Designing a minibinder against an archaeal CopG family protein

The target is a ribbon-helix-helix protein of the CopG family, from a Desulfurococcaceae archaeon.

Target sequence: MCGKFGIYVPEDLMRELEECMKSLGVRNKSLVIREALRLFISEHKWRAGGPILGVISVVYDHEVRGVDAKLTDIQHDYLNEIISALHIHVDRRNCMLILALKGRFRTSEQSLEGDH

Starting binder sequence: DVAALVASLAEFAAEARRRNDDDDAGIRAAAAVIKIGDRIITARFVYVYDGDGNEVEVDFYDDDGNLIYRLRVQ

This is the structural model for those sequences.
């Protein structure tokens, strides 16, 4: 099944595209866009899921009502993914929560549809 | 699932910003560095409002700086 659709490209990005096309000797914008889409789709297929190791950092004002409790609730919901948690007091109000992570990275839609 | 964790943090940040103009939920910034296989992926929280009501987006970049995945909270 083939399809057609329109896109908006900001002026500065369009200029950059046209400059690249001149440099490469390419005149067909549709061809360039198809190749860009091909690369995007390929990257998504390969890297949208799989085992991961990573770090998330969150900077927050711990004196805001409920923020500590909510962050704690979120951590409890993902105990299997969290290797370690580190709390850093930057100053009187600002804290940094650093979570060391393991597990799988899947899009939220993949989780809802059940996975392989 | 790490993507679900990231989504939960993003949803909390978006809800808090909408709820309180002078005293938000306290989330100031968030970032992630994730290794998948031999690649390093970074994530940035971006606050976006569009016609579909999206309020926060997490953008994932590869080690060349290319945007490779966009997680939207709605």

Every structure here is computed rather than measured, so read each effect on binding as a prediction.

Imagine a binder that differs from the start only by L5A/R28H. How would its affinity compare? It is predicted to be lower. The binder's first helix loses much of a hydrophobic side chain, and its first strand trades a positive arginine for a shorter, mostly neutral histidine. Neither design can be placed reliably on the target, so contacts cannot explain the decline. The start remains our baseline, the design to beat.

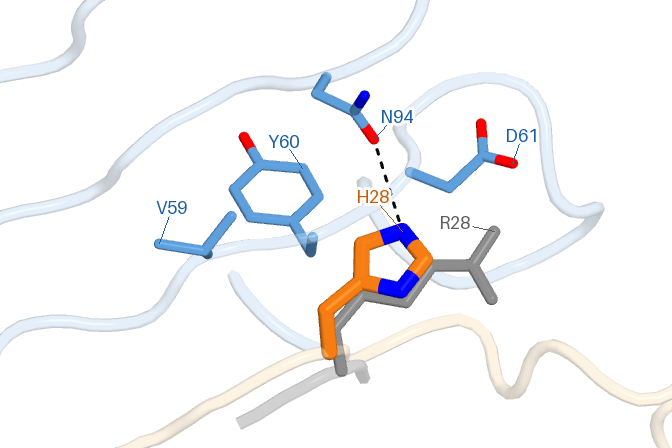
Binder substitution R28H, with the old side chain in gray, the new one in orange, and target V59, Y60, D61 and N94 in blue. Dashes in these pictures mark polar contacts in a single prediction; the text follows the consensus of the predictions, so the two can differ.

Does the binder bind better with L5G/F60A? No, the prediction is worse. Glycine tends to destabilize a helix, and alanine removes an aromatic ring from the binder's third strand. Either could hurt, but with no dependable complex before or after, that is only an inference.

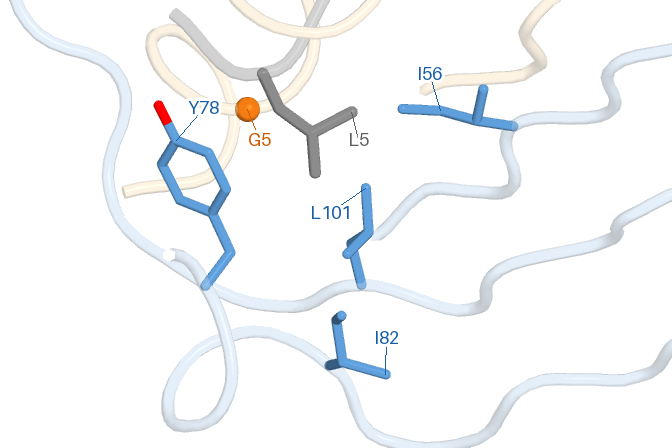
Binder substitution L5G, with target I56, Y78, I82 and L101.

If we introduce D1L, should we expect an improvement? No, expect no meaningful change. The binder's first residue, in a loop, goes from acidic to hydrophobic, and the binding mode stays uncertain. We keep the baseline.

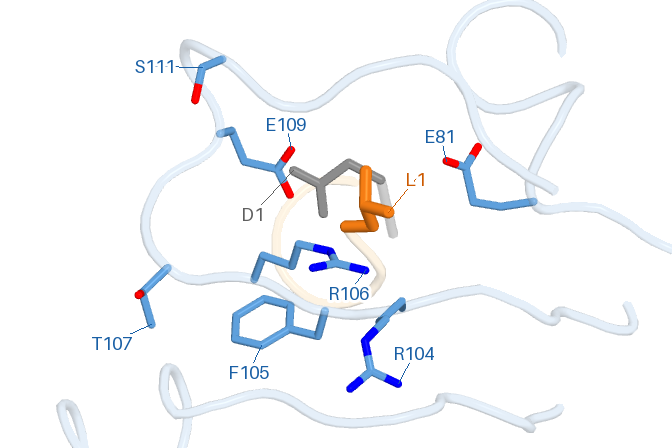
Binder substitution D1L, with target residues including E81, R104, F105 and R106.

Suppose we swap in K35R. Is that an upgrade for binding? No, it is predicted to be a wash. This conservative substitution preserves a long, positive side chain on the binder's first strand, and the design still finds no convincing place on the target.

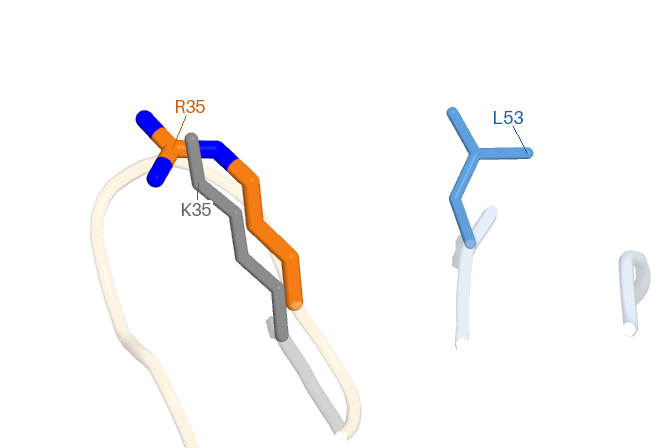
Binder substitution K35R, with target L53.

Where does L5Q/A30V land relative to the baseline? Below it, by prediction. The binder's helix trades leucine for polar glutamine while its first strand gains a branched side chain. There are no trustworthy contacts to consult. Every losing design so far removes binder L5, which suggests that it matters, although it never changes alone.

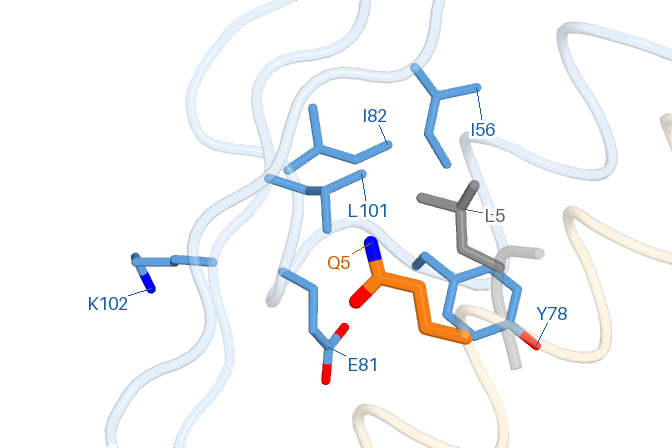
Binder substitution L5Q, with target residues including I56, Y78 and L101.

If we make D1K/F12H, do we lose affinity? Yes, predicted affinity falls. The binder's first side chain reverses charge, and a hydrophobic ring on its helix becomes smaller and more polar. The complex remains too uncertain to say which is responsible.

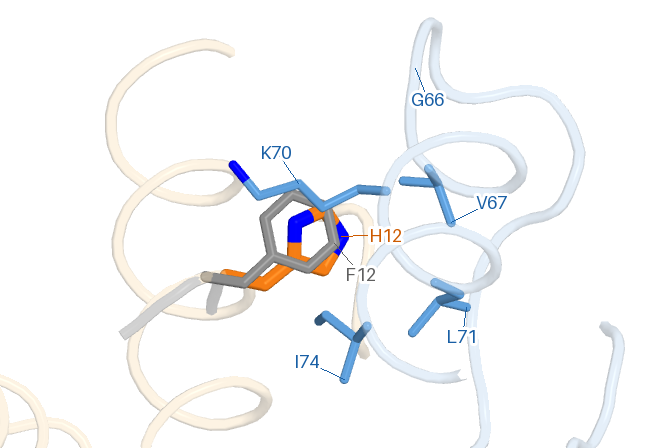
Binder substitution F12H, with target residues including V67, K70, L71 and I74.

Now picture the baseline with only I36M changed. How does its affinity compare? It is predicted to be far higher, and this design becomes the baseline. The binder now has a well-defined position, with M36 on its first strand resting against target W46, G49, G50 and I52. Methionine is longer and more flexible than isoleucine and has no branch near the backbone, which may let it settle between a tryptophan ring and a glycine-rich turn.

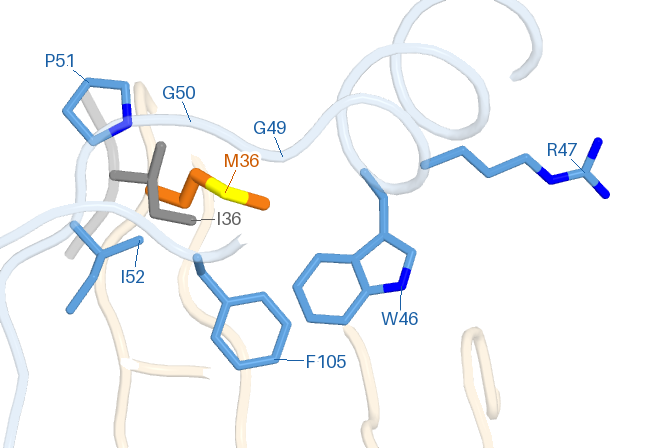
Binder substitution I36M, with target residues including W46, G49, G50 and I52.

Is binding better with V33Y? No, it is predicted to be far worse. On the binder's first strand, both residues make a backbone hydrogen bond to target V55. Elsewhere, binder D1 loses its hydrogen bond to the backbone of target R106, and binder I27 loses contact with target L71. Perhaps the bulky ring shifts how the binder sits, since the local contact explains nothing.

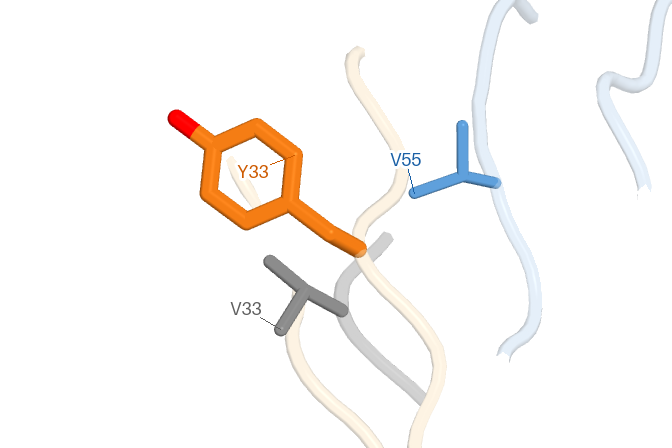
Binder substitution V33Y, with target V55.

Should we expect V2Y/R39H to improve the binder? No, expect a steep decline. Binder V2, at the start of the helix, nestles among target I52, E81 and F105 and makes a backbone hydrogen bond to target R104. Binder R39, on the second strand, only grazes target S42 and W46. With both replaced, the binder can no longer be placed reliably. Crowding by tyrosine seems the likelier cause, though the two are not tested separately.

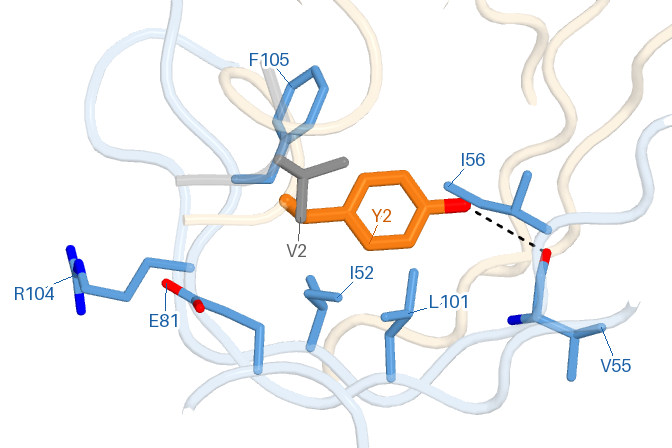
Binder substitution V2Y, with target residues including I52, E81, R104 and F105.

Suppose someone swaps in D1R/I41V. Would that be an upgrade? No, it is a large predicted downgrade, and the binding mode becomes uncertain. In the baseline, binder D1 hydrogen-bonds through its backbone to target E81 and also bonds to the backbone of target R106, while binder I41, on the second strand, leans on target W46. Arginine may upset the first arrangement, and the shorter valine may cover the tryptophan less well.

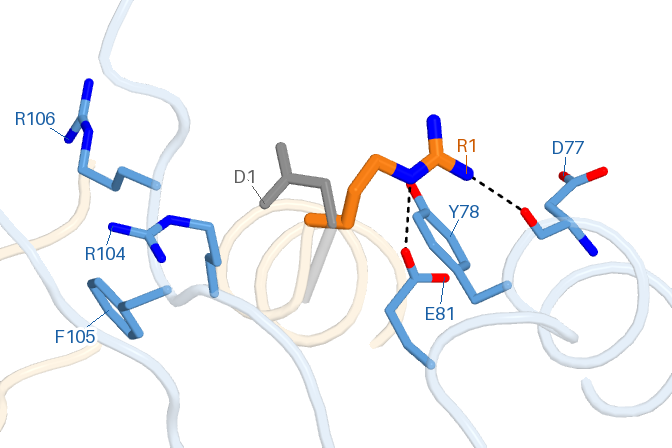
Binder substitution D1R, with target residues including E81, R104 and R106.

Where does I27L/R28Y stand against the baseline? It is predicted to fall below it. Binder I27, in the loop before the first strand, lies against target V58 and L71, whereas leucine merely brushes target V59. Binder R28 makes a backbone hydrogen bond to target V59, a salt bridge to target D61 and a hydrogen bond to target N94. Tyrosine touches target V59, Y60 and V67 but keeps none of those polar links. Both the lost packing and the lost charge pairing plausibly contribute.

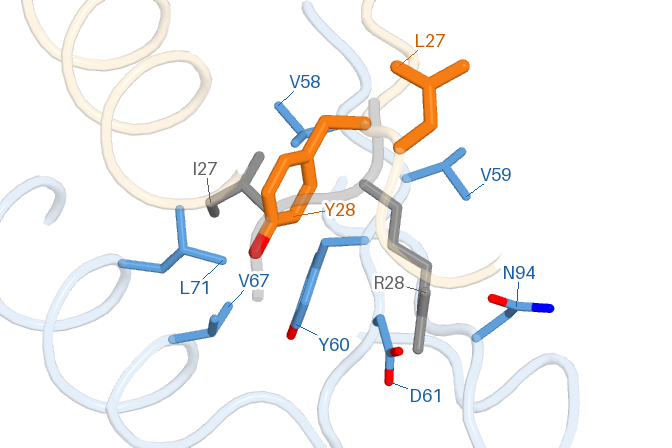
Binder substitutions I27L/R28Y, with target residues including V58, V59, D61, L71 and N94.

Do we lose affinity with A31L? Yes, the modelled affinity drops. This position on the binder's first strand keeps its backbone hydrogen bond to target S57, but the larger side chain adds no contact, and binder I27 comes away from target L71. As with V33Y, extra bulk on this strand may disturb the fit elsewhere.

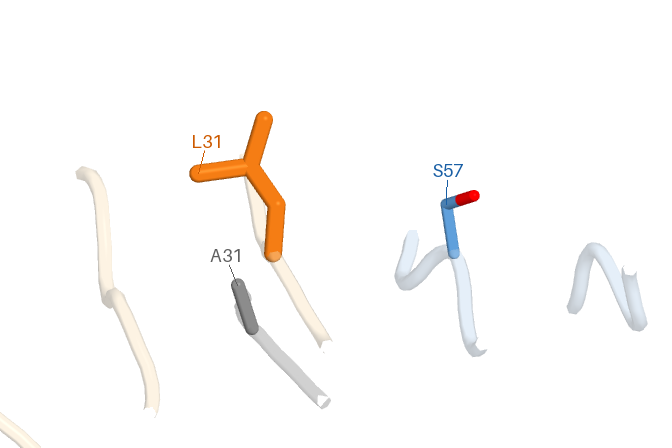
Binder substitution A31L, with target S57.

Imagine the baseline carrying L5I/F45I. What happens to its affinity? It is predicted to be far lower. Binder L5 sits against target Y78 and L101, and isoleucine keeps both and adds target I56. On the second strand, however, binder F45 touches target I56, and its replacement holds no stable contact.

Farther off, binder D1 loses target R106, and binder V2 loses target E81 and F105. Binder S8 gains target I74, while binder R39 meets target W46 but approaches the like charge of target K45. The interface seems to rearrange unfavorably, and we cannot pin that on either substitution alone.

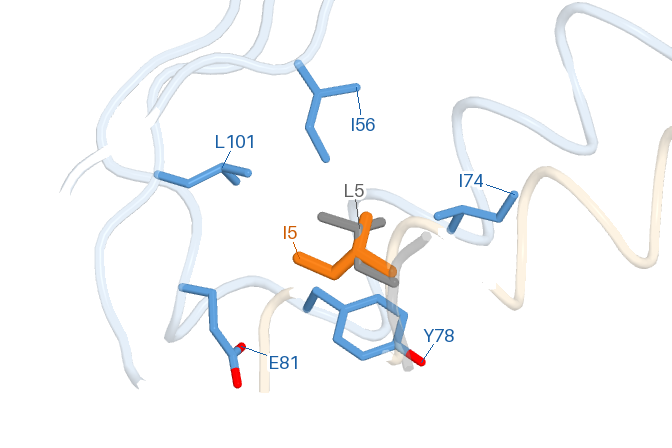
Binder substitution L5I, with target residues including I56, Y78 and L101.

Does A30M/A32E make the binder bind better? No, the prediction is far worse, with no reliable complex left. The two alanines on the binder's first strand face target V58 and I56, respectively. Methionine may be too long for that space, and glutamate would bring a charge against a hydrophobic surface, where shedding its water is costly.

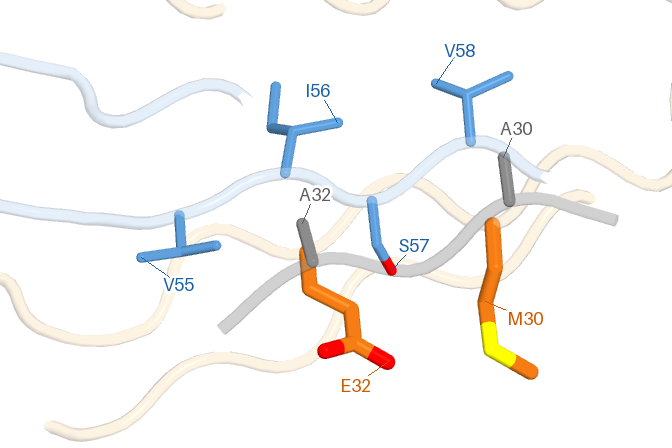
Binder substitutions A30M/A32E, with target V55, I56, S57 and V58.

If we introduce A29E/I34L, should the binder improve? Yes, an improvement is expected, and both first-strand substitutions join I36M in the baseline. Binder E29 keeps alanine's backbone hydrogen bond to target V59 and now also packs against that valine, with no salt bridge in evidence. Binder L34 retains isoleucine's contact with target I52 and reaches target F105 as well. Added packing around an intact strand pairing probably explains the gain, though we cannot divide the credit.

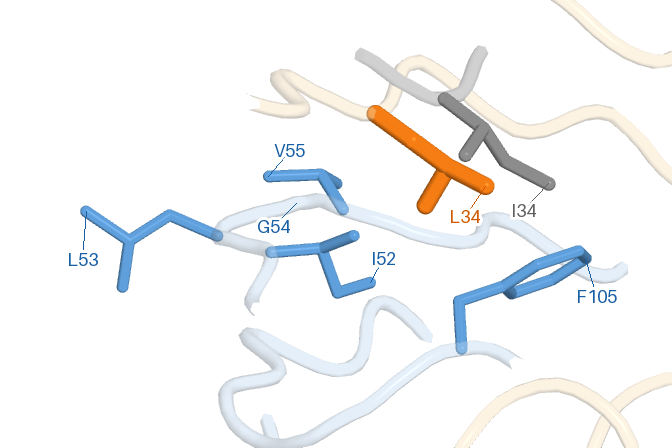
Binder substitution I34L, with target residues including I52 and F105.

Suppose we try L5Y/A32L. Is that an upgrade? No, it is a predicted downgrade. On the binder's helix, tyrosine keeps leucine's contacts with target Y78 and L101 and adds target I56, I74 and L99. On the first strand, leucine touches target I56 just as alanine does. Yet binder L9 loses target I56, and binder I27 loses target V58 and L71. The larger side chains may prop the surfaces apart, so that one residue gains contacts at the expense of others.

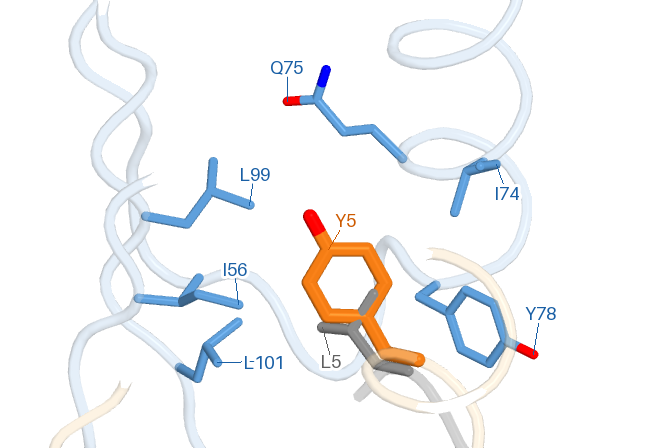
Binder substitution L5Y, with target residues including I56, I74, Y78, L99 and L101.

Where does A31I/I68K land? On par with the baseline in predicted binding, so neither substitution is kept. Binder position 31 preserves its backbone hydrogen bond to target S57. On the fourth strand, binder I68 touches target S42 and W46, while lysine keeps the tryptophan contact and forms a salt bridge with target E43. Other packing shifts both ways: binder V2, L5 and L34 gain target L101, I82 and G54, respectively, while binder L5, L9 and F12 lose target L101, I56 and L71. The gains and losses may simply cancel.

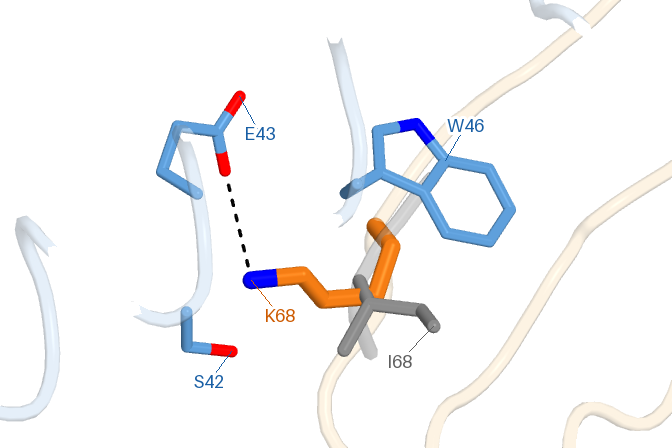
Binder substitution I68K, with target S42, E43 and W46.

If we make A4P, does affinity suffer? No, it is predicted to hold about level, and the baseline stays as it is. Both alanine and proline rest against target Y78 and hydrogen-bond to it through the binder's backbone. Proline often breaks helices, but this position lies in the first turn, where its missing amide hydrogen probably costs little.

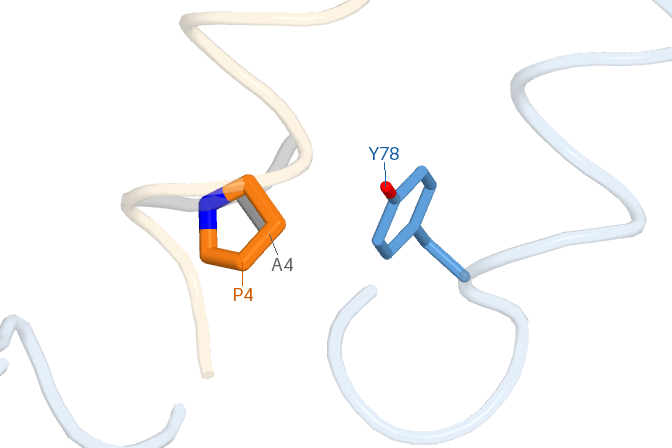
Binder substitution A4P, with target Y78.

Imagine a version that differs from the baseline only by G26P/A30V. How would its affinity compare? It is predicted to be higher, and both substitutions are kept. In the binder's loop, proline preserves glycine's backbone hydrogen bond to target D61 and adds contact with target V64. Binder V30 faces target V58 as alanine does, and binder R28 gains contact with target Y60. Proline may stiffen the approach to the first strand, while valine suits a strand and may fill the space better. A30V also appears in the losing L5Q/A30V design, so its own contribution is unclear.

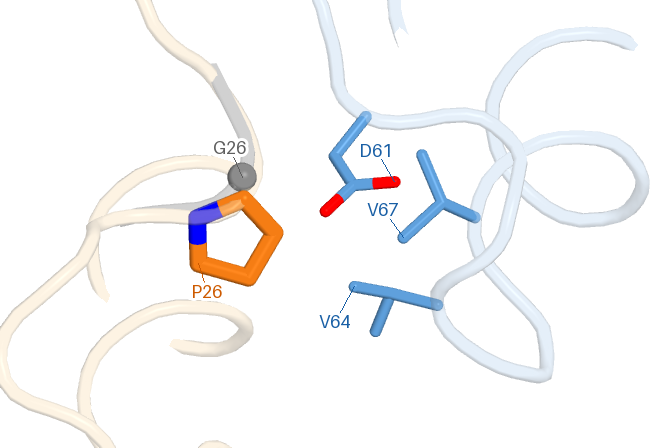
Binder substitution G26P, with target D61, V64 and V67.

That design is the best overall. It carries G26P/A29E/A30V/I34L/I36M, has a confidently modelled interface, and is predicted to bind far better than the start.

Final binder sequence: DVAALVASLAEFAAEARRRNDDDDAPIREVAAVLKMGDRIITARFVYVYDGDGNEVEVDFYDDDGNLIYRLRVQ

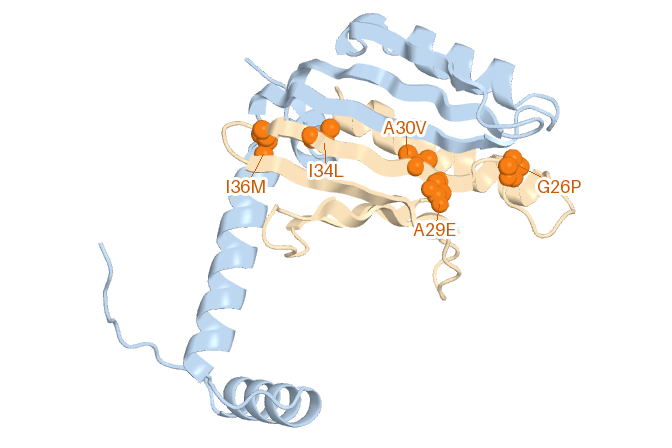
The whole final complex, with the target in pale blue, the binder in pale orange, and side chains that differ from the start as orange spheres.

What, then, does this target want from a binder? The predictions favor a strand that pairs with its own, with backbone hydrogen bonds running from binder P26 to K35 along target D61 to L53. Small or moderate hydrophobic side chains suit this seam: binder V30 against target V58, A32 against target I56, and L34 against target F105. At one end, a flexible methionine at binder position 36, beside target W46 and I52, gives the only gain traced to a single substitution. At the other, the favored design has proline at binder position 26, isoleucine at 27, and an arginine at 28 that pairs with target D61.

The predictions also favor a helix with a closely fitted hydrophobic face. Binder V2 meets target I52 and F105, binder L5 meets target Y78 and L101, and binder L9 and F12 cover the patch around target I56, L71 and I74. Binder D1 adds hydrogen bonds just ahead of the helix, while binder I41, F60, I68 and Y69 gather around target W46.

They disfavor tyrosine at binder position 33 and leucine at 31, although isoleucine at 31 is tolerated alongside I68K. With less certainty, because the substitutions come in pairs, they argue against replacing binder L5 or R28, enlarging V2, putting charge or bulk at A32, and giving up the rings of F12, F45 or F60. Extra contacts are favored when they leave the existing strand pairing and helix packing in place.